# Side-chain replacements in a minibinder against a SMODS and SLOG-associating 2TM effector

The target is a SMODS and SLOG-associating 2TM effector domain-containing protein from the Rhizobium/Agrobacterium group.

Target sequence: MVVSPDENGQQLAIEEYKYVRDMLKTNIDIMEKNESLILLAMAAVYGFLIKDLKFEFGHATLSLIVPFALSLFGYLRYRALDRVIGVHNDYLQGIEARHPVFLGWTQFYRKEKEKKSTETSLRSSRDLFWRSLIGGSGAIFLLANTIPLCKN

Starting binder: SEKLKMLLKKLPQLKIFLMLLQMMLEEVEDYADEDDDDDDDDDDKEEIEYLKKFIKIVEDIIEMVEEKIEEEKEKEQ

Here is the predicted structure of the unmutated complex.
């Protein structure tokens, strides 16, 4: 029995679509793990500094840069992962456009994103998360280093 | 003097902090240039603006510390 070239191409497209969606899920999982790991690392560093250094304003050390640096590197990794996810979605959308067997989930999802979400988008909430970590850890560093300058 | 010693110790730490912010701004700006046709352009501009404001605040703080150091050196003539 001979399988037509169109059926072979369609089956290959289905398998590649599955593979790329599995990679997409993996990268989303890594993005969420990155958030948790950075939060945990920052909390551990701050806990150590409070416990072992008897934290006083004006005694800022290079150690207060560590949570800030962690927040920066976590954000940069988030941006890289987000870009890779975009590439995956571009590829999936291309497969959907060439093969009518696909109903076009990626194309539909992207059209829905263009209609401005009313409450939150996951992207906006993640940007706020990282901005808060960066700003918060930076503010702690700046306050610890500037409050003693106000004493006479 | 104790105040001068404290200021001289703080200044390099503030400069390292500024350098980290500047490096991050460069990375964010590089990503924004590479990604022209995304629907994320508004988010990138917000982050760039946020970082620029943060850098400005830190630069102002460093300037105040440098002025304070010069004042303390004059007191110790």

All structures and binding changes here come from a model's predictions, not from measurements.

## 1. Met24Thr

With Met24Thr, in the binder's first helix, predicted affinity increases greatly. Methionine packs against target Leu72 and Tyr75; threonine keeps both and adds Leu76. Binder Val28 and Phe54 also gain packing, suggesting that the shorter side chain lets the helices settle closer. This candidate becomes the parent.

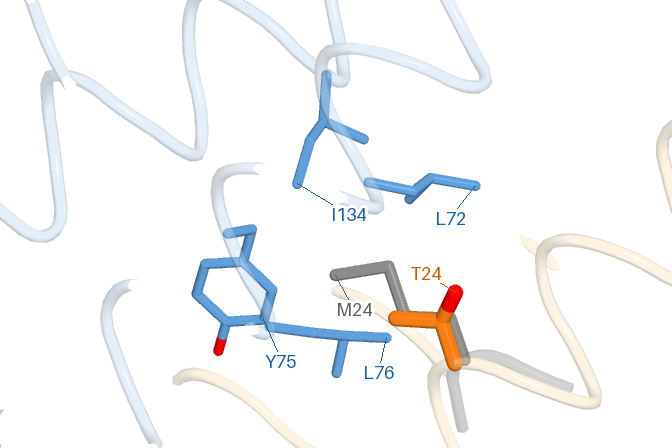
Met24Thr near target Leu72, Tyr75 and Leu76, with the old side chain gray, the new one orange and target residues blue. In every panel, a dashed line is a polar contact in that particular model; the text counts only contacts that most of the models share.

## 2. Leu20Phe, Glu34Ile, Asp35Asn, Glu47Leu

Together, Leu20Phe, Glu34Ile, Asp35Asn and Glu47Leu rank far lower, and the model cannot place the binder reliably. In the parent, Leu20 lies against target Ile65 and Phe68, while Glu34 and Glu47 form salt bridges with target Arg83 and Arg131. Loop residue Asp35 has no stable contact. Crowding or lost charge pairing could be responsible.

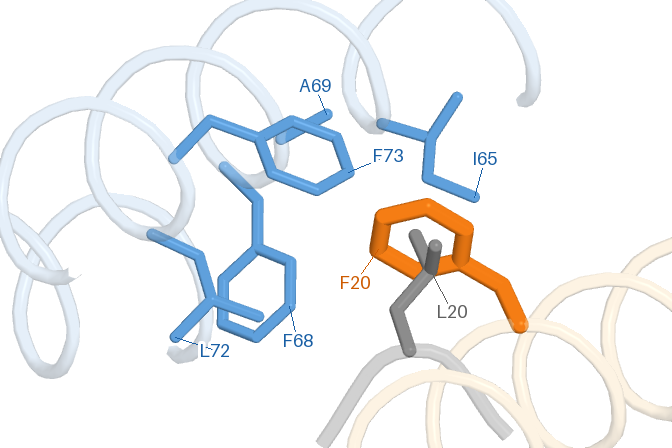
Leu20Phe near target Ile65, Phe68 and Leu72.

## 3. Asp43Phe

Asp43Phe, in the second helix, is expected to hurt. Aspartate pairs with target Arg123 but sits near the like-charged Asp127. Phenylalanine only packs on Arg123, so in this parent the lost salt bridge may outweigh any relief from repulsion.

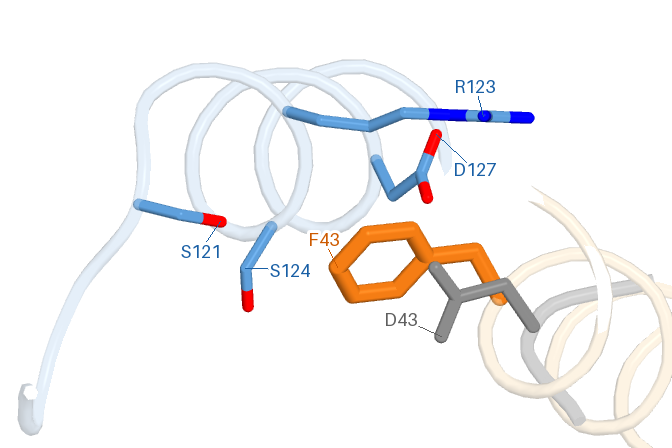
Asp43Phe near target Arg123 and Asp127.

## 4. Leu7Val

Leu7Val leaves predicted affinity about the same and is not kept. Both side chains rest on target Leu149, so a smaller hydrophobic group appears sufficient early in the first helix.

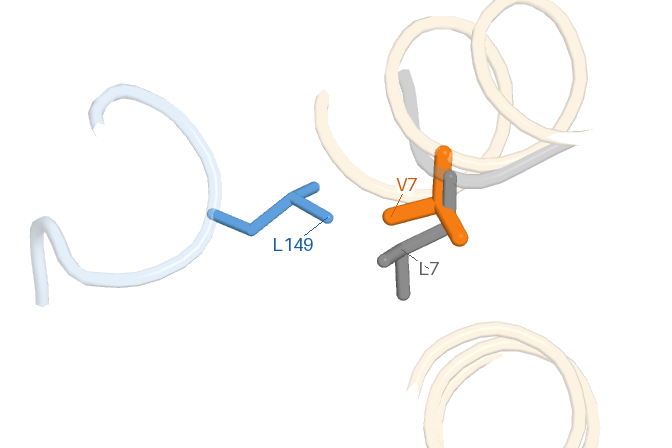
Leu7Val beside target Leu149.

## 5. Val65Ile

Val65Ile ranks level with the parent, which stays. The longer side chain turns a glancing contact with target Leu149 into packing, but binder Ile61 loses target Leu142, perhaps cancelling the gain.

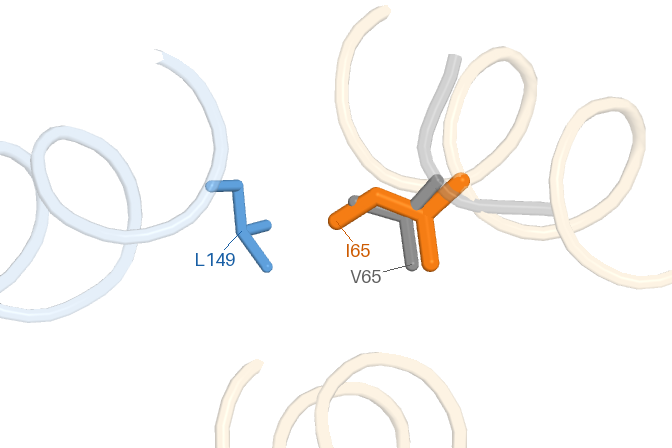
Val65Ile beside target Leu149.

## 6. Asp43Asn

Asp43Asn makes no appreciable difference to predicted binding. Neutral asparagine only grazes target Arg123 and Asp127. Removing an attraction and a repulsion together may balance out, and the salt bridge looks dispensable.

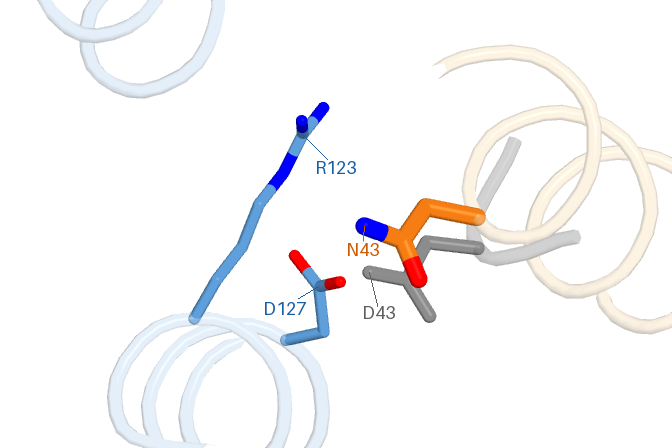
Asp43Asn near target Arg123 and Asp127.

## 7. Lys10Gln, Leu20Ser, Tyr50Trp, Phe54Ile

The candidate carrying Lys10Gln, Leu20Ser, Tyr50Trp and Phe54Ile is much less likely to bind, by the model. Gln10 trades a hydrogen bond to target Thr61 for one to the Asn145 backbone. Ser20 and Ile54 give up packing around target Phe68, and Trp50 loses tyrosine's hydrogen bonds to the backbone of target Arg131 and Gly135. These losses plausibly add up, though their shares are unknown.

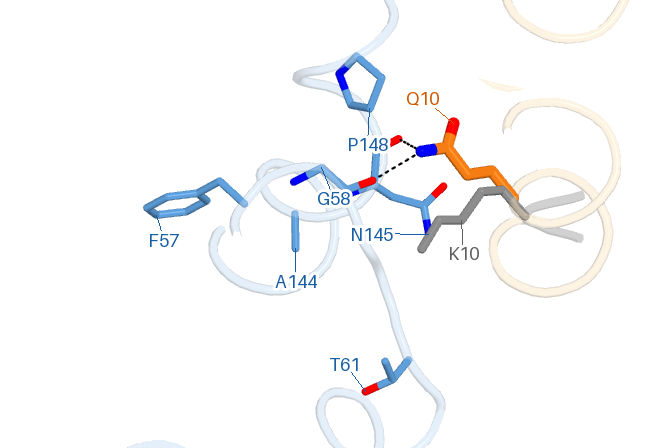
Lys10Gln near target Thr61 and Asn145.

## 8. Phe54Trp

Predicted affinity decreases with Phe54Trp. In the second helix, phenylalanine fits against target Phe68, Ile134 and Gly138. Tryptophan keeps Gly138 but shifts toward Gly135, Ala139 and Leu142, suggesting that the larger ring cannot occupy the same niche.

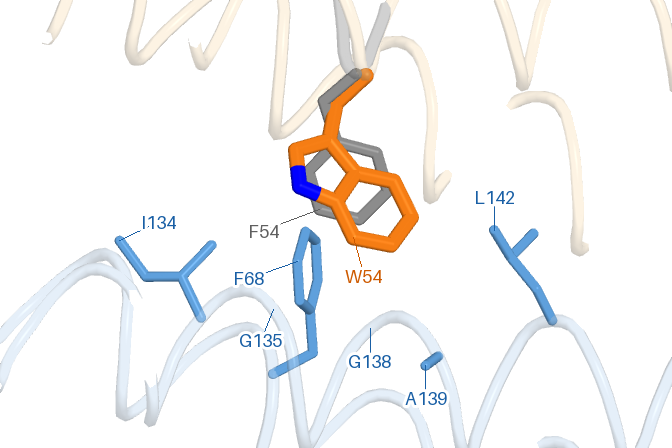
Phe54Trp among target Phe68, Ile134, Gly138 and Leu142.

## 9. Lys10His

Lys10His is expected to help. Lysine hydrogen-bonds to target Thr61, whereas histidine packs against Thr61, Asn145 and Leu149 and hydrogen-bonds to Asn145. Binder Gln13 takes over the bond to Thr61. A compact polar ring seems suited to this partly polar patch, and the candidate is the new parent.

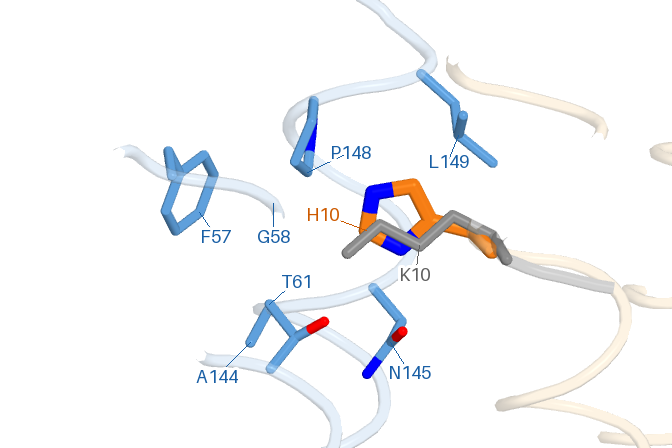
Lys10His among target Thr61, Asn145 and Leu149.

## 10. Tyr50Asp

Tyr50Asp ranks far lower. Aspartate gains a salt bridge with target Arg131 but loses tyrosine's packing on that residue and its hydrogen bonds to the Arg131 and Gly135 backbone. Binder Phe54 also comes away from target Ile134 and Gly138. Charge pairing apparently cannot substitute for the ring and hydroxyl.

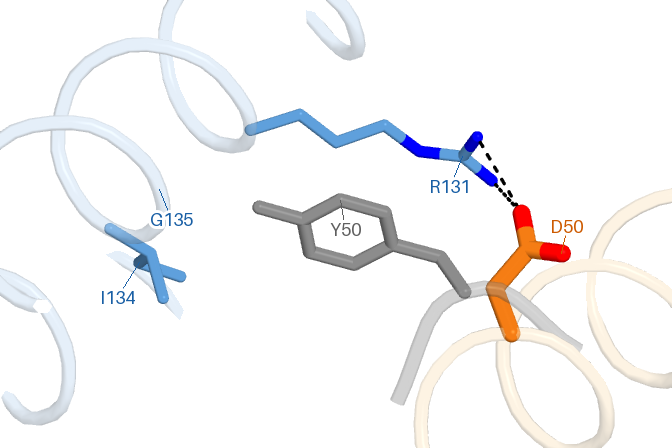
Tyr50Asp near target Arg131 and Gly135.

## 11. Lys9Glu, Gln13Asn, Tyr31Glu, Glu46Ala

With Lys9Glu, Gln13Asn, Tyr31Glu and Glu46Ala, the binder is more likely to bind, by the model. Asn13 keeps glutamine's contacts with target Thr61 and Leu62 and adds hydrogen bonds to Asn145 and the Gly58 backbone. Glu31 forms salt bridges with target Arg79 and Arg83, where tyrosine mainly packed.

Meanwhile, position 9 loses its bond to target Gly58, and position 46 its salt bridge with target Arg131. The gains seem to outweigh the losses, but no replacement can be credited alone. All four pass into the new parent.

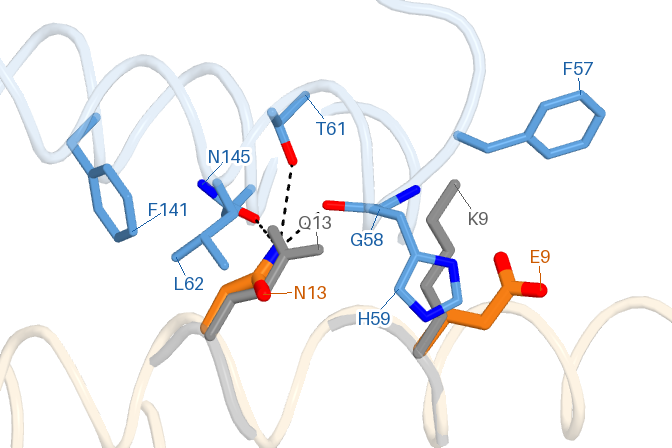
Gln13Asn and Lys9Glu near target Gly58, Thr61, Leu62 and Asn145.

## 12. Met6Ile, Leu14Gln, Asp43Glu, Phe54Leu

Combining Met6Ile, Leu14Gln, Asp43Glu and Phe54Leu sharply decreases predicted affinity. Ile6 loses methionine's contact with target Pro148, and Leu54 only brushes target Ile134, where phenylalanine packed on Ile134 and Gly138. Gln14 stays peripheral, and Glu43 keeps the salt bridge to target Arg123. Binder Asn13 also lets go of target Gly58 and Asn145, so the damage may be spread over both helices.

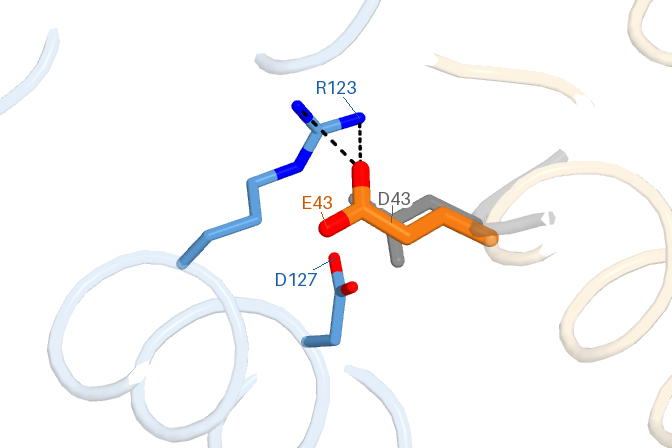
Asp43Glu near target Arg123 and Asp127.

## 13. Lys3Ile, Asn13Gly, Phe17Tyr, Leu20Phe

The set Lys3Ile, Asn13Gly, Phe17Tyr and Leu20Phe is expected to hurt badly, and yields no trustworthy binding position. Lys3 is marginal to the parent's interface, but glycine removes Asn13's hydrogen-bonding side chain. Tyrosine brings a hydroxyl to Phe17's nonpolar site among target Ile65, Phe68, Gly138, Phe141 and Leu142. Phe20 also appeared in candidate 2, which makes it suspect without isolating it.

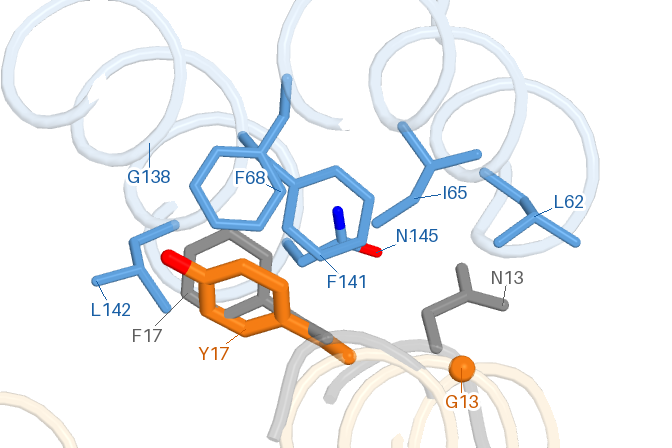
Phe17Tyr and Asn13Gly, laid onto the parent's pose, near target Leu62, Phe68, Phe141 and Asn145.

## 14. Glu63Ala

After Glu63Ala, predicted affinity is essentially unchanged, and the parent stays. Neither side chain at this second-helix position makes lasting contact with the target.

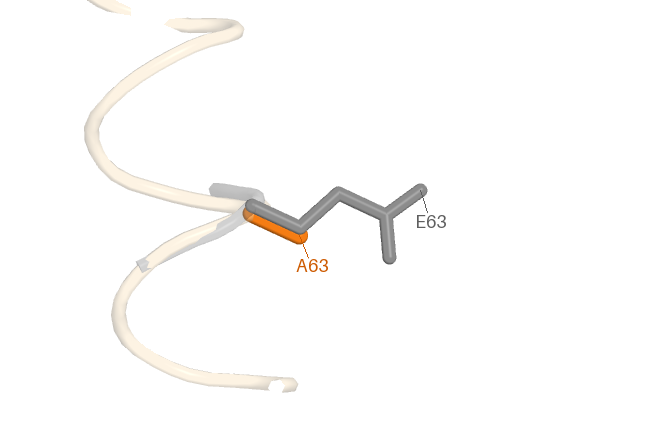
Glu63Ala, with no target residue close enough to be drawn.

## 15. Glu47Asp

Glu47Asp ranks alongside the parent and is not adopted. Aspartate keeps the salt bridge to target Arg131 and adds another to Arg79 and a hydrogen bond to Tyr75. It gives up glutamate's packing on target Asp127 and Arg131 and stays near Asp127's negative charge. Either acid seems to serve.

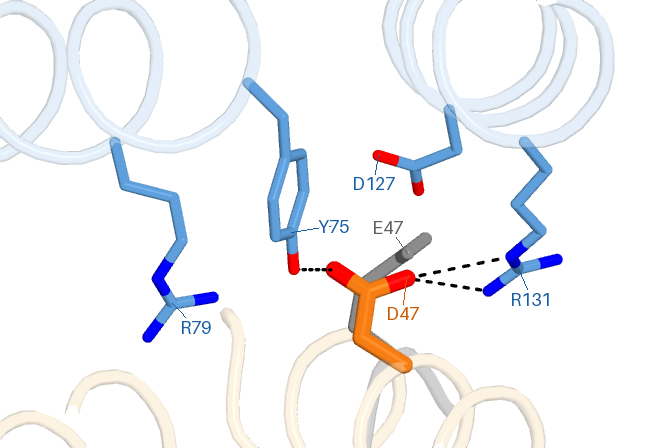
Glu47Asp among target Tyr75, Arg79, Asp127 and Arg131.

## 16. Lys3Tyr

Lys3Tyr makes the binder far less likely to bind, by the model, which finds no dependable placement for it. Lysine only skims target Leu149 and Asn152, so the contacts do not explain this result.

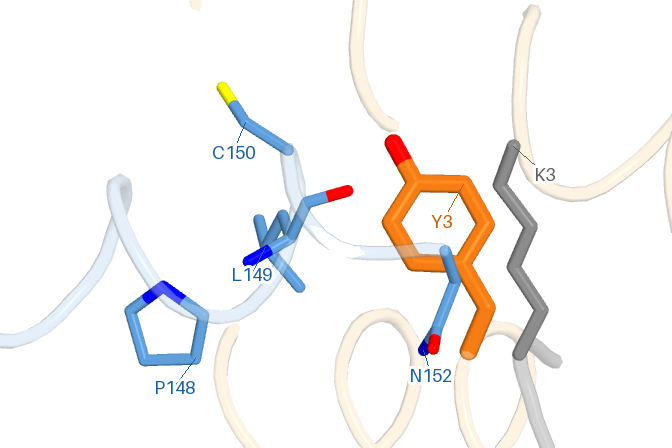
Lys3Tyr, laid onto the parent's pose, near target Leu149 and Asn152.

## 17. Asp43Phe

On the current parent, Asp43Phe is expected to be roughly neutral and is not kept. The ring again gives up the salt bridge to target Arg123, but now packs on Thr120 as well as Arg123, which may compensate. Compare candidate 3: a replacement's effect can depend on the surrounding design.

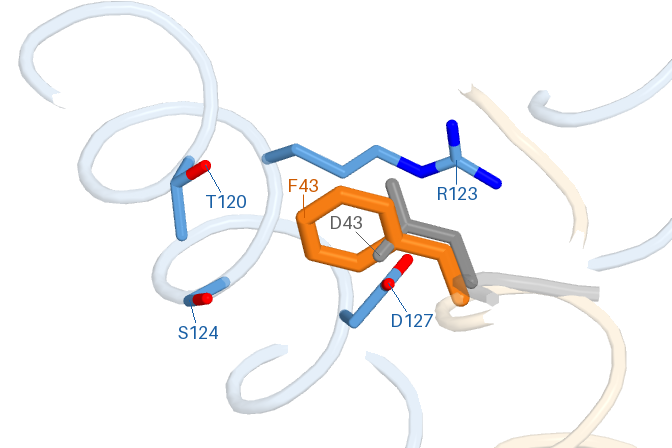
Asp43Phe near target Thr120, Arg123 and Asp127.

## 18. Lys3Arg, His10Lys, Asp43Phe, Val58Ala

Lys3Arg, His10Lys, Asp43Phe and Val58Ala together rank about even with the parent, which stays. Arg3 gains a hydrogen bond to the backbone of target Lys151. Lys10 bonds to target Thr61 in place of Gly58 and Asn145, Phe43 packs on target Arg123 without a salt bridge, and Ala58 loses target Leu142. Since histidine outranked lysine earlier, gains and losses may be offsetting each other.

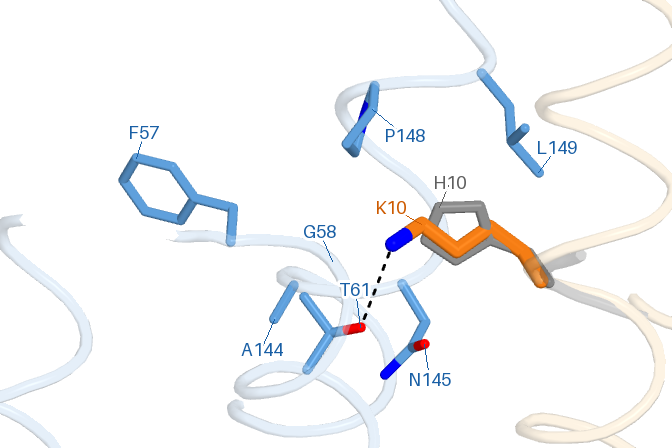
His10Lys near target Gly58, Thr61, Asn145 and Leu149.

## The final design

Candidate 11 is the best overall and ranks far above the start, with a confidently predicted interface. It carries Lys9Glu, Lys10His, Gln13Asn, Met24Thr, Tyr31Glu and Glu46Ala.

Final binder: SEKLKMLLEHLPNLKIFLMLLQMTLEEVEDEADEDDDDDDDDDDKAEIEYLKKFIKIVEDIIEMVEEKIEEEKEKEQ

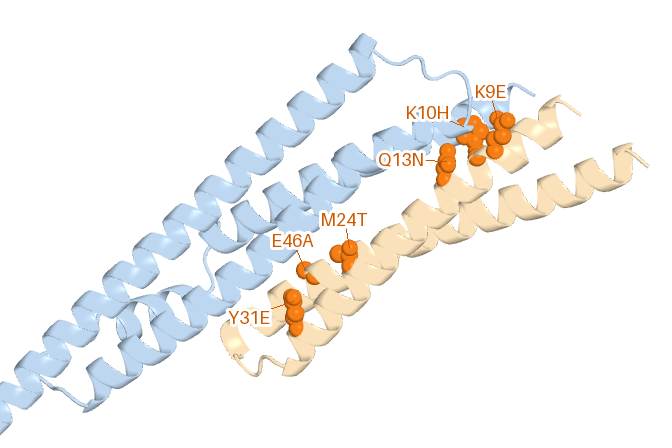
The final complex, with the target pale blue, the binder pale orange and side chains that differ from the start as orange spheres.

## What this target wants from a binder

The predictions favor a hydrophobic center, with binder Phe17, Leu20 and Leu21 around target Phe68 and a short threonine at 24 against target Leu72 and Leu76. On the second helix, they favor Phe54 against target Ile134 and Gly138, and Tyr50 hydrogen-bonding to the target backbone.

At one end, they favor compact polar side chains, His10 and Asn13, near target Gly58, Thr61 and Asn145. At the other, acids at binder positions 31, 40, 44 and 47 pair with the target's arginines. Asn13 and Glu31 were tested only as part of a group, and binder positions 7, 43, 63 and 65 allow some variation.

The predictions disfavor aspartate at binder position 50, tryptophan at 54 and tyrosine at 3. Replacing Leu20 or shrinking Phe54 also looks risky, although that evidence comes only from combined replacements.